The most distinctive residue of this site is an aspartate, set in a largely greasy surface. The target is a 4-vinyl reductase 4VR domain-containing protein from Sorangium, and the binder is a 90-residue, three-helix minibinder.

Target: MSREVRYRRSSAEGTAQPPSDMVQYVSPHPGLEGPGATFASVATALGAHGDIGKKVLSTLGVSELVAGEWYPLQLLLDVLKGVAQATGDHTLLGIGKAIVDHAVWPAMPPTMVDALQLIDVAYHMNHRLDGEVMFDPATGVMREGIGHYRCHPEKHQIIMVCDTPYPSELDRGILLGTARRAASRGVRPRVDVVLDESRPSRKRGADSCTYRVTW

Starting binder: SKEALADFRKKASEMQKIYLKYGEGNPELRKLFNDYVLYLQYILNREKRAEESGDDSGDGEPTEEEVEELEELAEEFEEELKKLEEEEKQ

A model of the two together, with the target as the first chain:
């Protein structure tokens, strides 16, 4: 069964190569779950085009995604894929920013590095594997199996490496929203997040994306 | 120091147990638990950076304001829990 989570449409079932988005949009395990609140972020990003989101849900046989409830991760990824197919990858960037806007920060950490380092913990706190939340607050341990947001600070930039099953542009939106919220007022307009096109990316079938955070 | 951070981790674990018992249908408990854990993790990350740089002069220690913030979040969690317990009696 675990083989089918990652490789169900792989060459083992036929001769067709998976498209480049098979790495992104594919849940690595059938027991993974994510939050229904993700759809509120989709709706925010769609704005006046909210009928597109409802049409995507209807096509997937789902009437709603309820905030506070857990759903199979593959279902959430299929919603994101359907929205991107209908409206373009720009909408994914907007969804990523909306996810950050909907997150609650009781006190913003004082630096971009501090804030970006918290994304991985927040990510694991919001996902379950076989009914168990993937972050243990008693030990600080994150359960493996869903990828990470890895932060590598440098002198004049921050390198983020993301190997989650989520689409590349959604993660760029999360990184951008997070870095800008943590930046000082004078720096905020200059904060940018760029996918490093010289490295492999999930858009092209790799397992990860590398982003540069600059300001 | 280390004892304070361990106490905060223990508190976070206790809050998680309560949150999971009530909490998939209670967004306010989930929010307060998440806020507590993320703030604590920020402090722990700072301590780790201080250790890795070889500067252990206490720069990773929680400040008085940081302790107060964690305590306030825990108090808000308890207040929300009391509201839920009162609703269950009705």
């Amino acid at each position: 069964m675990s083989r089918e989570v990652r490789y169900r449409r792989s060459s083992a079932e036929g001769t067709a190569q998976p498209p480049s988005d098979m790495v992104q949009y594919v849940s690595p395990h059938p027991g993974l779950e994510g939050p229904g609140a993700t759809f509120a972020s989709v709706a925010t990003a769609l704005g006046a085009h909210g009928d597109i989101g409802k049409k995507v849900l209807s096509t997937l046989g789902v009437s709603e995604l309820v905030a506070g409830e857990w759903y199979p991760l593959q279902l959430l990824l299929d919603v994101l894929k359907g929205v991107a197919q209908a409206t373009g990858d720009h909408t994914l960037l907007g969804i990523g920013k909306a996810i950050v806007d909907h997150a609650v920060w009781p006190a913003m950490p004082p630096t971009m590095v501090d804030a970006l380092q918290l994304i991985d913990v927040a990510y694991h706190m919001n996902h379950r594997l076989d009914g168990e939340v993937m972050f243990d607050p008693a030990t600080g341990v994150m359960r493996e199996g869903i990828g990470h947001y890895r932060c590598h600070p440098e002198k004049h930039q921050i390198i983020m490496v993301c190997d989650t099953p989520y689409p590349s542009e959604l993660d760029r939106g999360i990184l951008l929203g997070t870095a800008r919220r943590a930046a000082s007022r004078g720096v905020r307009p200059r904060v940018d997040v760029v996918l490093d096109e010289s490295r492999p990316s999930r858009k092209r079938g790799a397992d990860s994306c590398t982003y540069r955070v600059t300001w | 120091s280390k004892e304070a951070l361990a106490d905060f981790r223990k508190k976070a674990s206790e809050m998680q147990k309560i949150y999971l018992k009530y909490g998939e249908g209670n967004p306010e408990l989930r929010k307060l638990f998440n806020d507590y854990v993320l703030y604590l993790q920020y402090i722990l990350n700072r301590e780790k950076r201080a250790e890795e740089s070889g500067d252990d002069s206490g720069d990773g220690e929680p400040t008085e304001e940081e302790v107060e913030e964690l305590e306030e979040l825990a108090e808000e969690f308890e207040e929300e829990l009391k509201k839920l317990e009162e609703e269950e009696k009705q």

The aspartate is the target's D114. In the starting model, binder R49 forms a salt bridge with it, while Y42 packs beside it. Around it lie greasy target residues, among them L118, V121, A122 and M125, met mainly by binder helix 2; helix 1 covers P137 to T139. Every structure here is modelled, and every binding verdict is a prediction drawn from the modelled interface, not a measurement. The starting binder is the first template.

## Mutant 1: helix 1

Once A12G + S13G + Q16M is introduced, the binder is predicted to become neither tighter nor weaker. On the template, A12 only grazes the target's P137, S13 packs on A138 and Q16 packs on P137. G12 still grazes P137, and G13 keeps only light contact with P137 and A138. M16 holds P137 and adds V133. The greasy gain at 16 may offset the packing lost at 13. The template stays.

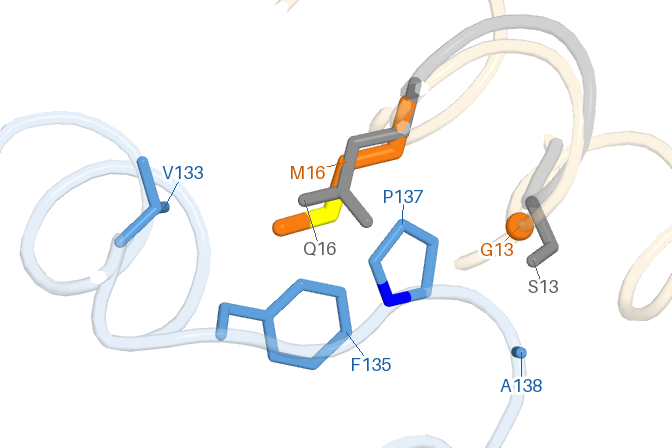
Q16M and S13G near target residues V133, F135, P137 and A138, with the old side chains gray, the new ones orange and the target's blue. Here and below, any dashes link polar atoms that lie close in one sampled model; the description keeps to bonds found in a majority of the models.

## Mutant 2: helices 1 and 2

Once Q16M + R30W + D35K is in the sequence, predicted affinity is higher. M16 again reaches the target's V133 and P137. R30 merely brushes G68, whereas W30 packs on W70 and V133 and hydrogen-bonds to N126. K35 keeps D35's contact with P106 and adds V104 and W105. Nearby, N34 gains a hydrogen bond to N126, and Y39 packs on P106. The broad aromatic at 30 probably helps, though the three mutations are not separated. This mutant becomes the template.

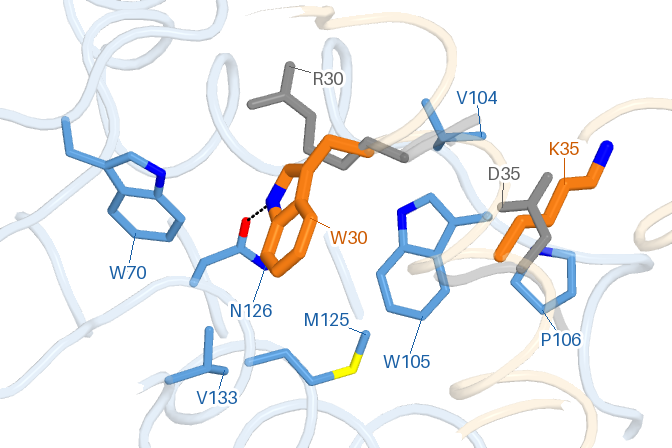
D35K and R30W beside target residues W70, V104, W105, P106, M125, N126 and V133.

## Mutant 3: helices 1 and 2

Carrying K11L + K31Q + K35A, the binder forms a modelled interaction with the target that matches the template's. Residue 11 has no steady contact either way. Q31 packs on the target's V104 just as K31 does. K35 packs on V104, W105 and P106, but A35 only grazes V104. The short alanine gives up contact, yet the prediction does not move, so the rest of the interface seems to absorb the loss. The template stays.

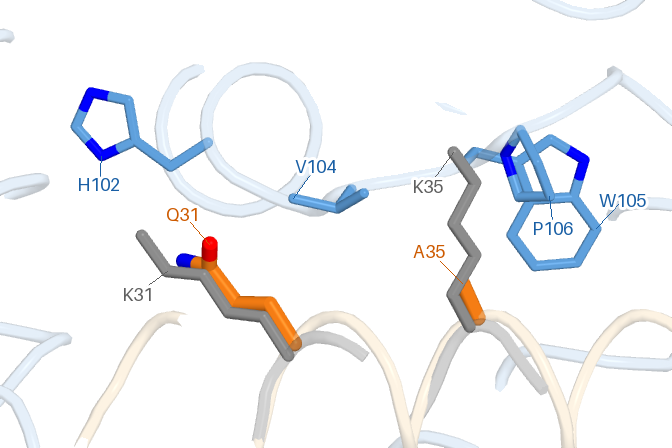
K35A and K31Q near target residues H102, V104, W105 and P106.

## Mutant 4: helices 2 and 3

The predicted outcome of P27A + K31Q + E88R is a gain in binding to the target. The contacts do not explain it. A27 packs on the target's A67 as P27 does, Q31 keeps K31's packing on V104, and residue 88 touches nothing steadily before or after. K35 even loses its packing on P106. Any of the three mutations, or their combination, could be responsible. This mutant becomes the template.

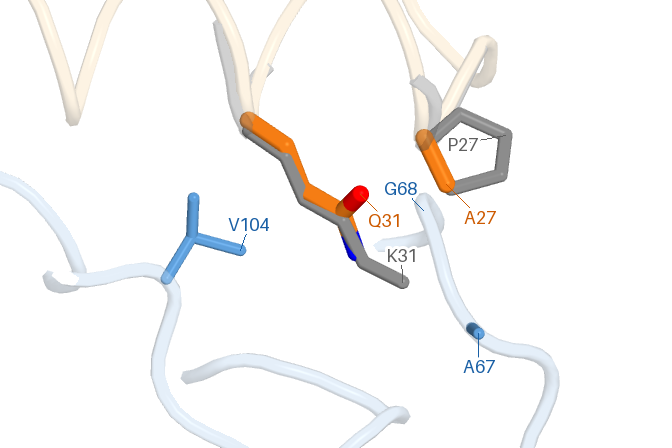
P27A and K31Q near target residues A67, G68 and V104.

## Mutant 5: helix 1, loop and helix 2

Judged against the template, Y19W + G25V + Q41W confers diminished predicted binding to the target. Q41 packs on the target's L118 and V121. W41 leaves both for F135, P137, T139 and G140, with a hydrogen bond to the backbone of P137. W19 keeps a light touch on W70 but loses G68, and V25 loses G25's faint contacts with A67 and G68. Elsewhere, S13 releases A138 and W30 releases V133. The bulky indole at 41 may disturb its neighbors. The template stays.

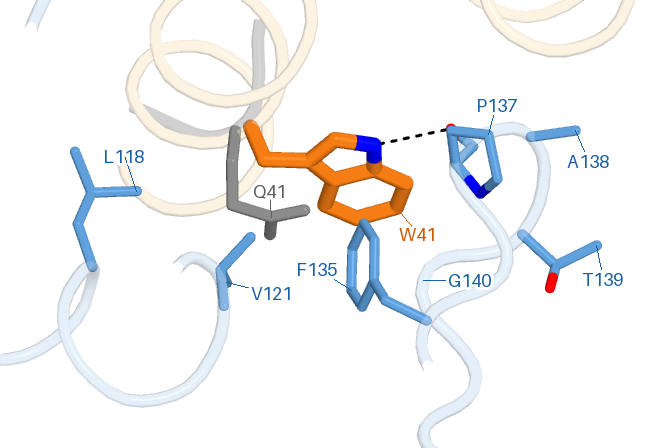
Q41W near target residues L118, V121, F135, P137, A138, T139 and G140.

## Mutant 6: helices 2 and 3

Carrying L38M + N45D + E66T, the binder is predicted to bind worse than the template. L38 packs on four target residues: P106, V121, A122 and M125. M38 keeps only A122 and picks up L118. D45 grazes Q117 and L118 as N45 does, T66 lightly meets M108, and Y42 gains packing on M108. Methionine is greasy too, so the likelier problem at 38 is lost coverage rather than polarity. The template stays.

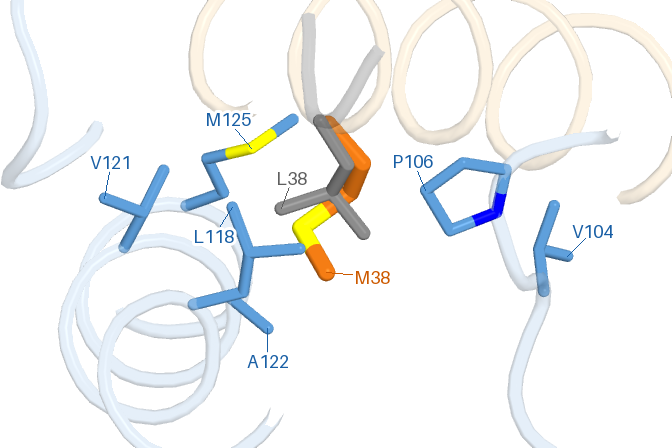
L38M near target residues V104, P106, L118, V121, A122 and M125.

## Mutant 7: helix 1

Once A12F + S13F + M16Q is introduced, the binder is predicted to become much weaker. F12 turns A12's light touch on the target's P137 into packing, and F13 stays on A138 as S13 does. M16 packs on V133 and P137, while Q16 only skims D136 and P137. Farther off, F33 loses P137 and L38 loses P106, despite new W30 contacts with M125 and N126. Polar glutamine probably suits this greasy patch less well, but the two added rings may also contribute. The template stays.

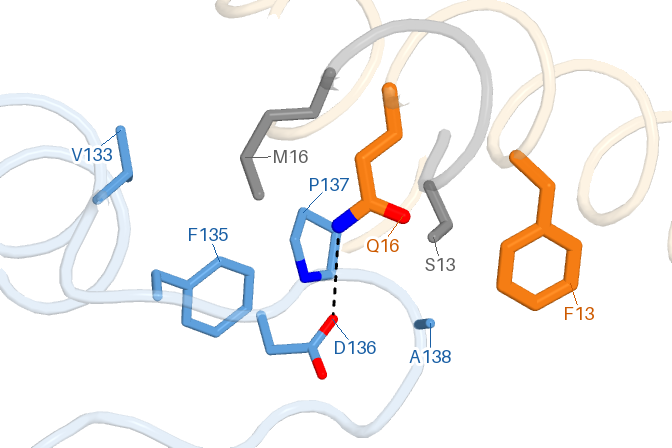
M16Q and S13F near target residues V133, F135, D136, P137 and A138.

## Mutant 8: helices 1 and 3

Once F8L + S13G + E85L is in the sequence, predicted affinity is essentially unchanged. Positions 8 and 85 have no steady target contact before or after. S13 packs on the target's A138, while G13 lightly touches P137 and A138. Removing so small a side chain probably costs little. The template stays.

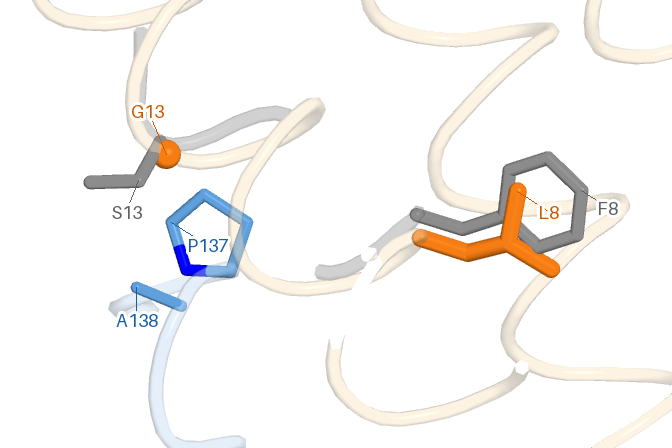
S13G and F8L near target residues P137 and A138.

## Mutant 9: helix 1, loop and helix 2

Carrying Y19T + G25E + Q41R, the binder forms a modelled interaction with the target that is weaker than the template's. R41 keeps Q41's packing on the target's V121 but trades L118 for F135. T19 loses Y19's light contacts with G68 and W70, E25 loses G25's with A67 and G68, and S13 no longer packs on A138. A charge at 41 may sit poorly among greasy neighbors, although the other losses could matter as much. The template stays.

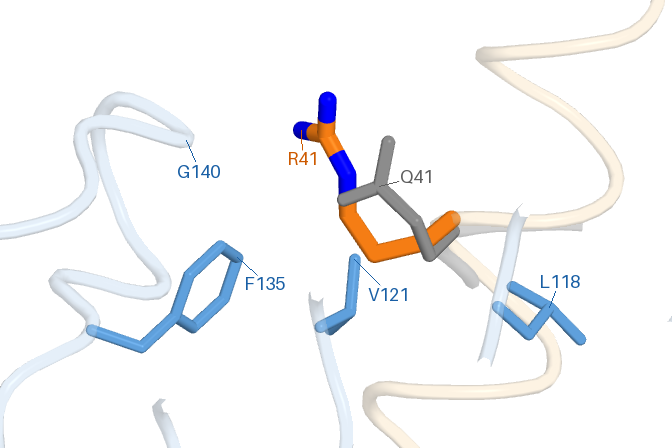
Q41R near target residues L118, V121, F135 and G140.

## Mutant 10: helices 1 and 2

The predicted outcome of S13W + Y42F + R49T is a large loss of binding to the target. W13 still packs on the target's A138. F42 keeps Y42's contacts with P110 and D114 but drops L118. R49 forms a salt bridge with D114, and T49 makes no steady contact at all. Leaving D114 without its opposite charge is a likely part of the cost, though the mutations arrive together. The template stays.

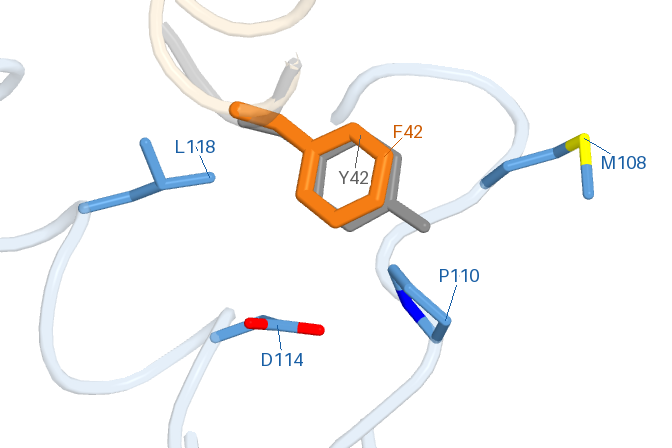
Y42F near target residues M108, P110, D114 and L118.

## Mutant 11: helices 1 and 2

Judged against the template, R9M + W30V + K35L confers diminished predicted binding to the target. R9 packs on the target's A138, while M9 shifts to T139. W30 packs on W70 and V133 and hydrogen-bonds to N126; V30 only brushes G68. L35 holds V104 and W105 as K35 does. F33 also loses P137. Valine is probably too small to replace the tryptophan's contacts. The template stays.

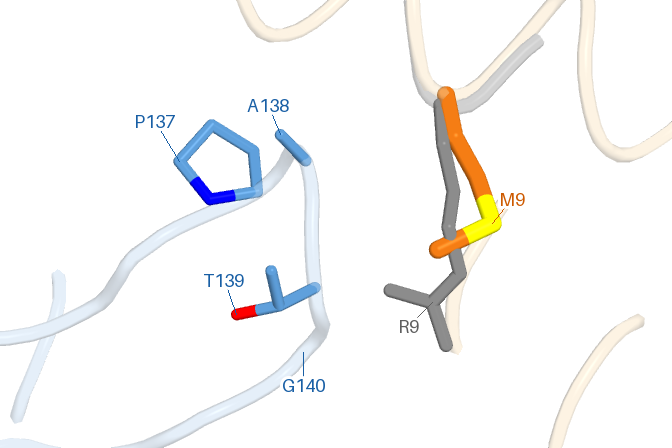
R9M near target residues P137, A138, T139 and G140.

## Mutant 12: helix 1, loop and helix 2

Carrying S13V + E24A + F33D, the binder is predicted to bind worse than the template. V13 keeps S13's contact with the target's A138 and adds P137. E24 forms a salt bridge with R128; A24 instead packs on G68, E69 and W70, with a backbone-to-backbone hydrogen bond to G68. F33 packs on M125 and P137, but D33 only grazes M125. W30 also loses W70 and V133. An acid at 33 is likely a poor match for greasy M125. The template stays.

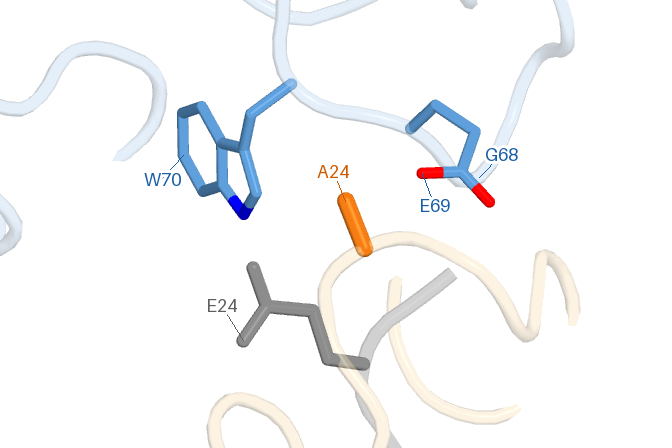
E24A near target residues G68, E69 and W70, with the old binder laid onto the new pose.

## Mutant 13: helices 1 and 2

Once R9M + Q31W + Y39E is introduced, the binder is predicted to become much weaker. On the template, R9 packs on the target's A138, Q31 on V104, and Y39 on P106 and M108. The model offers no trustworthy placement for the mutant, so its new contacts cannot be read. One plausible contributor is the negative charge at 39, where an aromatic ring had met greasy residues. The template stays.

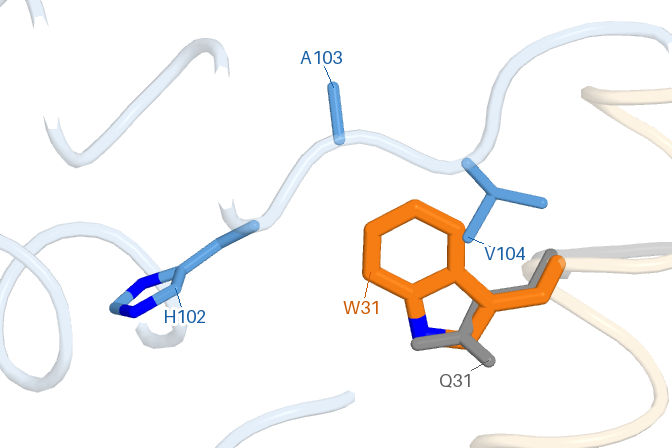
Q31W near target residues H102, A103 and V104, with the mutant laid onto the earlier design's pose.

## Mutant 14: loop and helix 2

Once G25H + N26Q + L38R is in the sequence, predicted affinity is far lower. L38 packs on the target's P106, V121, A122 and M125. R38 has only light contacts, spread over A103, V104, W105, L118 and A122. H25 gains packing and a hydrogen bond with E69, while Q26 loses N26's faint touch on G68. Placing a charge in the greasy pocket around 38 probably outweighs the new contact at 25. The template stays.

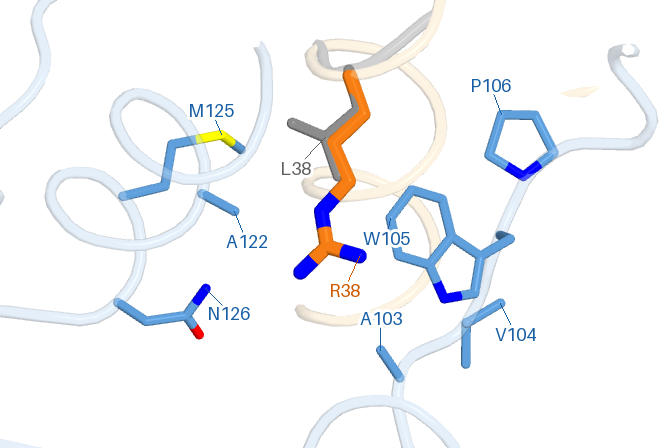
L38R near target residues A103, V104, W105, P106, A122, M125 and N126.

## Mutant 15: helices 1 and 2

Carrying R9L + M16Q + Y42N, the binder forms a modelled interaction with the target that is much weaker than the template's. L9 packs on the target's A138 as R9 does. Q16 keeps P137, loses V133 and hydrogen-bonds to the backbone of F135. Y42 packs on P110, D114 and L118, but N42 keeps only L118. Asparagine lacks the ring's size, which may explain part of the loss. The template stays.

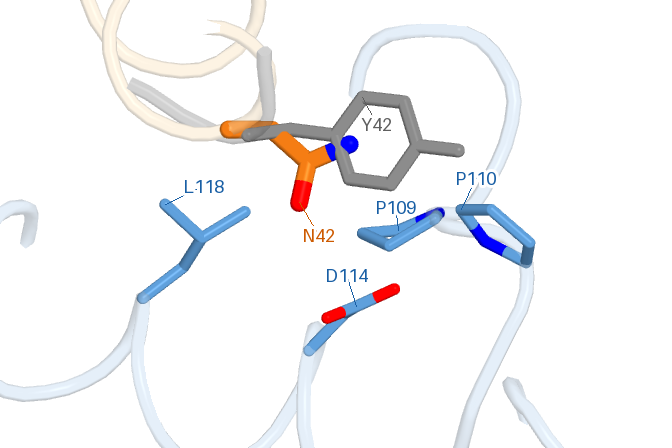
Y42N near target residues P109, P110, D114 and L118.

## Mutant 16: helices 1 and 2

The predicted outcome of R9A + A12I + K35R is a loss of binding to the target. A9 gives up R9's packing on the target's A138. I12 packs on P137, where A12 only grazes it. R35 keeps V104 but loses W105. M16 also releases V133 and P137, and S13 releases A138. The bulkier residue at 12 may crowd out helix 1's other contacts. The template stays.

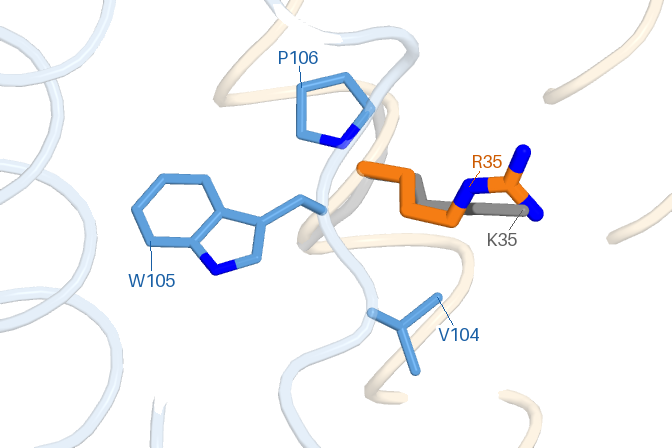
K35R near target residues V104, W105 and P106.

## Mutant 17: helix 2

Judged against the template, A27F + W30F + F33Y confers diminished predicted binding to the target. F27 stays on the target's A67, as A27 does. W30 packs on W70 and V133 and hydrogen-bonds to N126; F30 packs on P35, A37 and N126 instead. Y33 keeps F33's contact with M125 but loses P137. New hydrogen bonds from R9 and Y19 to the target's backbone do not rescue the prediction. Phenylalanine's smaller ring may not fill tryptophan's place. The template stays.

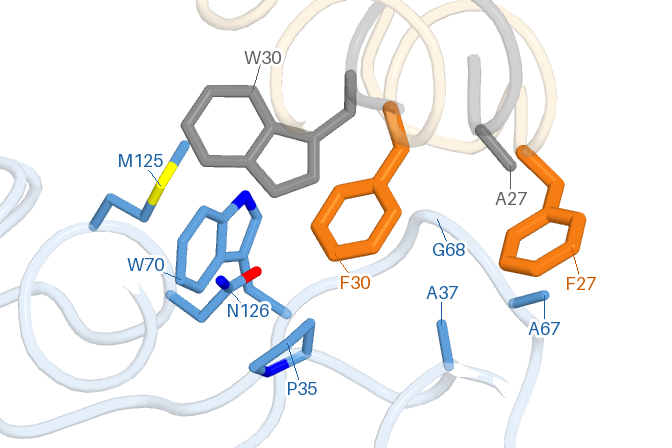
W30F and A27F near target residues P35, A37, A67, G68, W70, M125 and N126.

## Mutant 18: loop, helix 2 and helix 3

Carrying G25S + Y39W + E66Q, the binder is predicted to bind worse than the template. Y39 packs on the target's P106 and M108, while W39 keeps P106 and exchanges M108 for A107. S25 loses G25's light contacts with A67 and G68, and residue 66 has no steady contact either way. W30 also loses its hydrogen bond to N126. The larger ring at 39 may shift the local packing. The template stays.

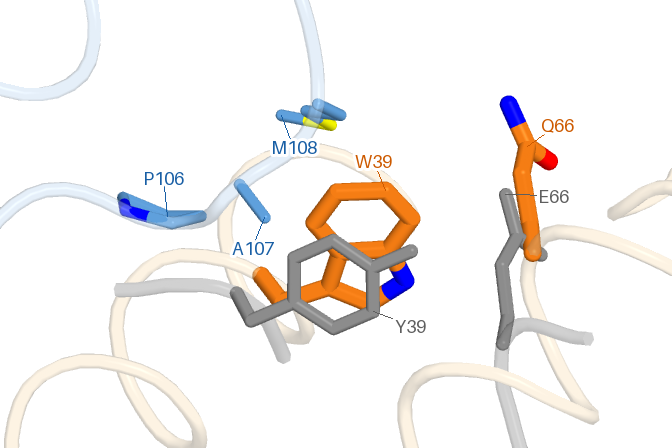
Y39W and E66Q near target residues P106, A107 and M108.

## The best design

The best design overall is mutant 4, which carries Q16M, P27A, R30W, K31Q, D35K and E88R relative to the start and is predicted to bind better than it.

Final binder: SKEALADFRKKASEMMKIYLKYGEGNAELWQLFNKYVLYLQYILNREKRAEESGDDSGDGEPTEEEVEELEELAEEFEEELKKLEEERKQ

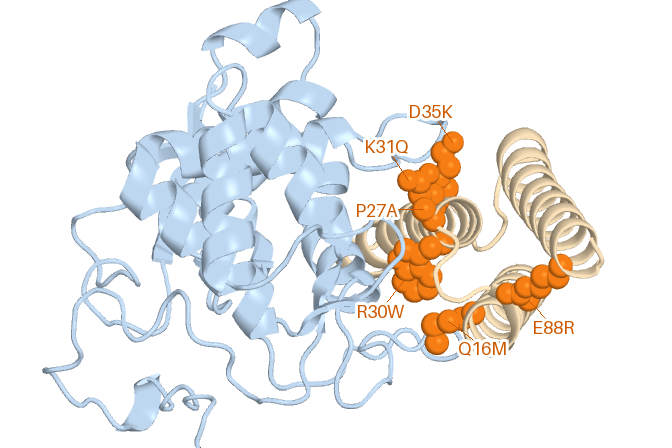
The whole final complex, with the target pale blue, the binder pale orange and the side chains that differ from the start shown as orange spheres.

## What this target wants from a binder

The predictions favor a greasy helix 2 with a positive charge near its end. Every mutant combines several mutations, so these lessons are leanings, not isolated effects.

L38 belongs in the greasy pocket formed by P106, V121, A122 and M125: both methionine and arginine there accompany losses. F33 also favors an unmodified aromatic, since aspartate and tyrosine fare worse. W30 suits W70, V133 and N126; valine and phenylalanine do not match it. Y42 and Y39 look best kept as tyrosines, and R49 as the partner for D114. Q41 is safer than tryptophan or arginine.

On helix 1, a greasy M16 suits V133 and P137, and both returns to glutamine accompany large losses. Position 13 tolerates glycine, while bulkier residues there appear only in weaker mutants. R9 is best left alone, as is E24, which pairs with R128. Position 35 is less clear: lysine arrives with a gain, alanine with no change, and leucine and arginine with losses.

What to avoid is charge against the greasy center, extra bulk on helix 1, and trading away W30's contacts. A new contact is not enough by itself: several weaker mutants gain one while losing established packing elsewhere.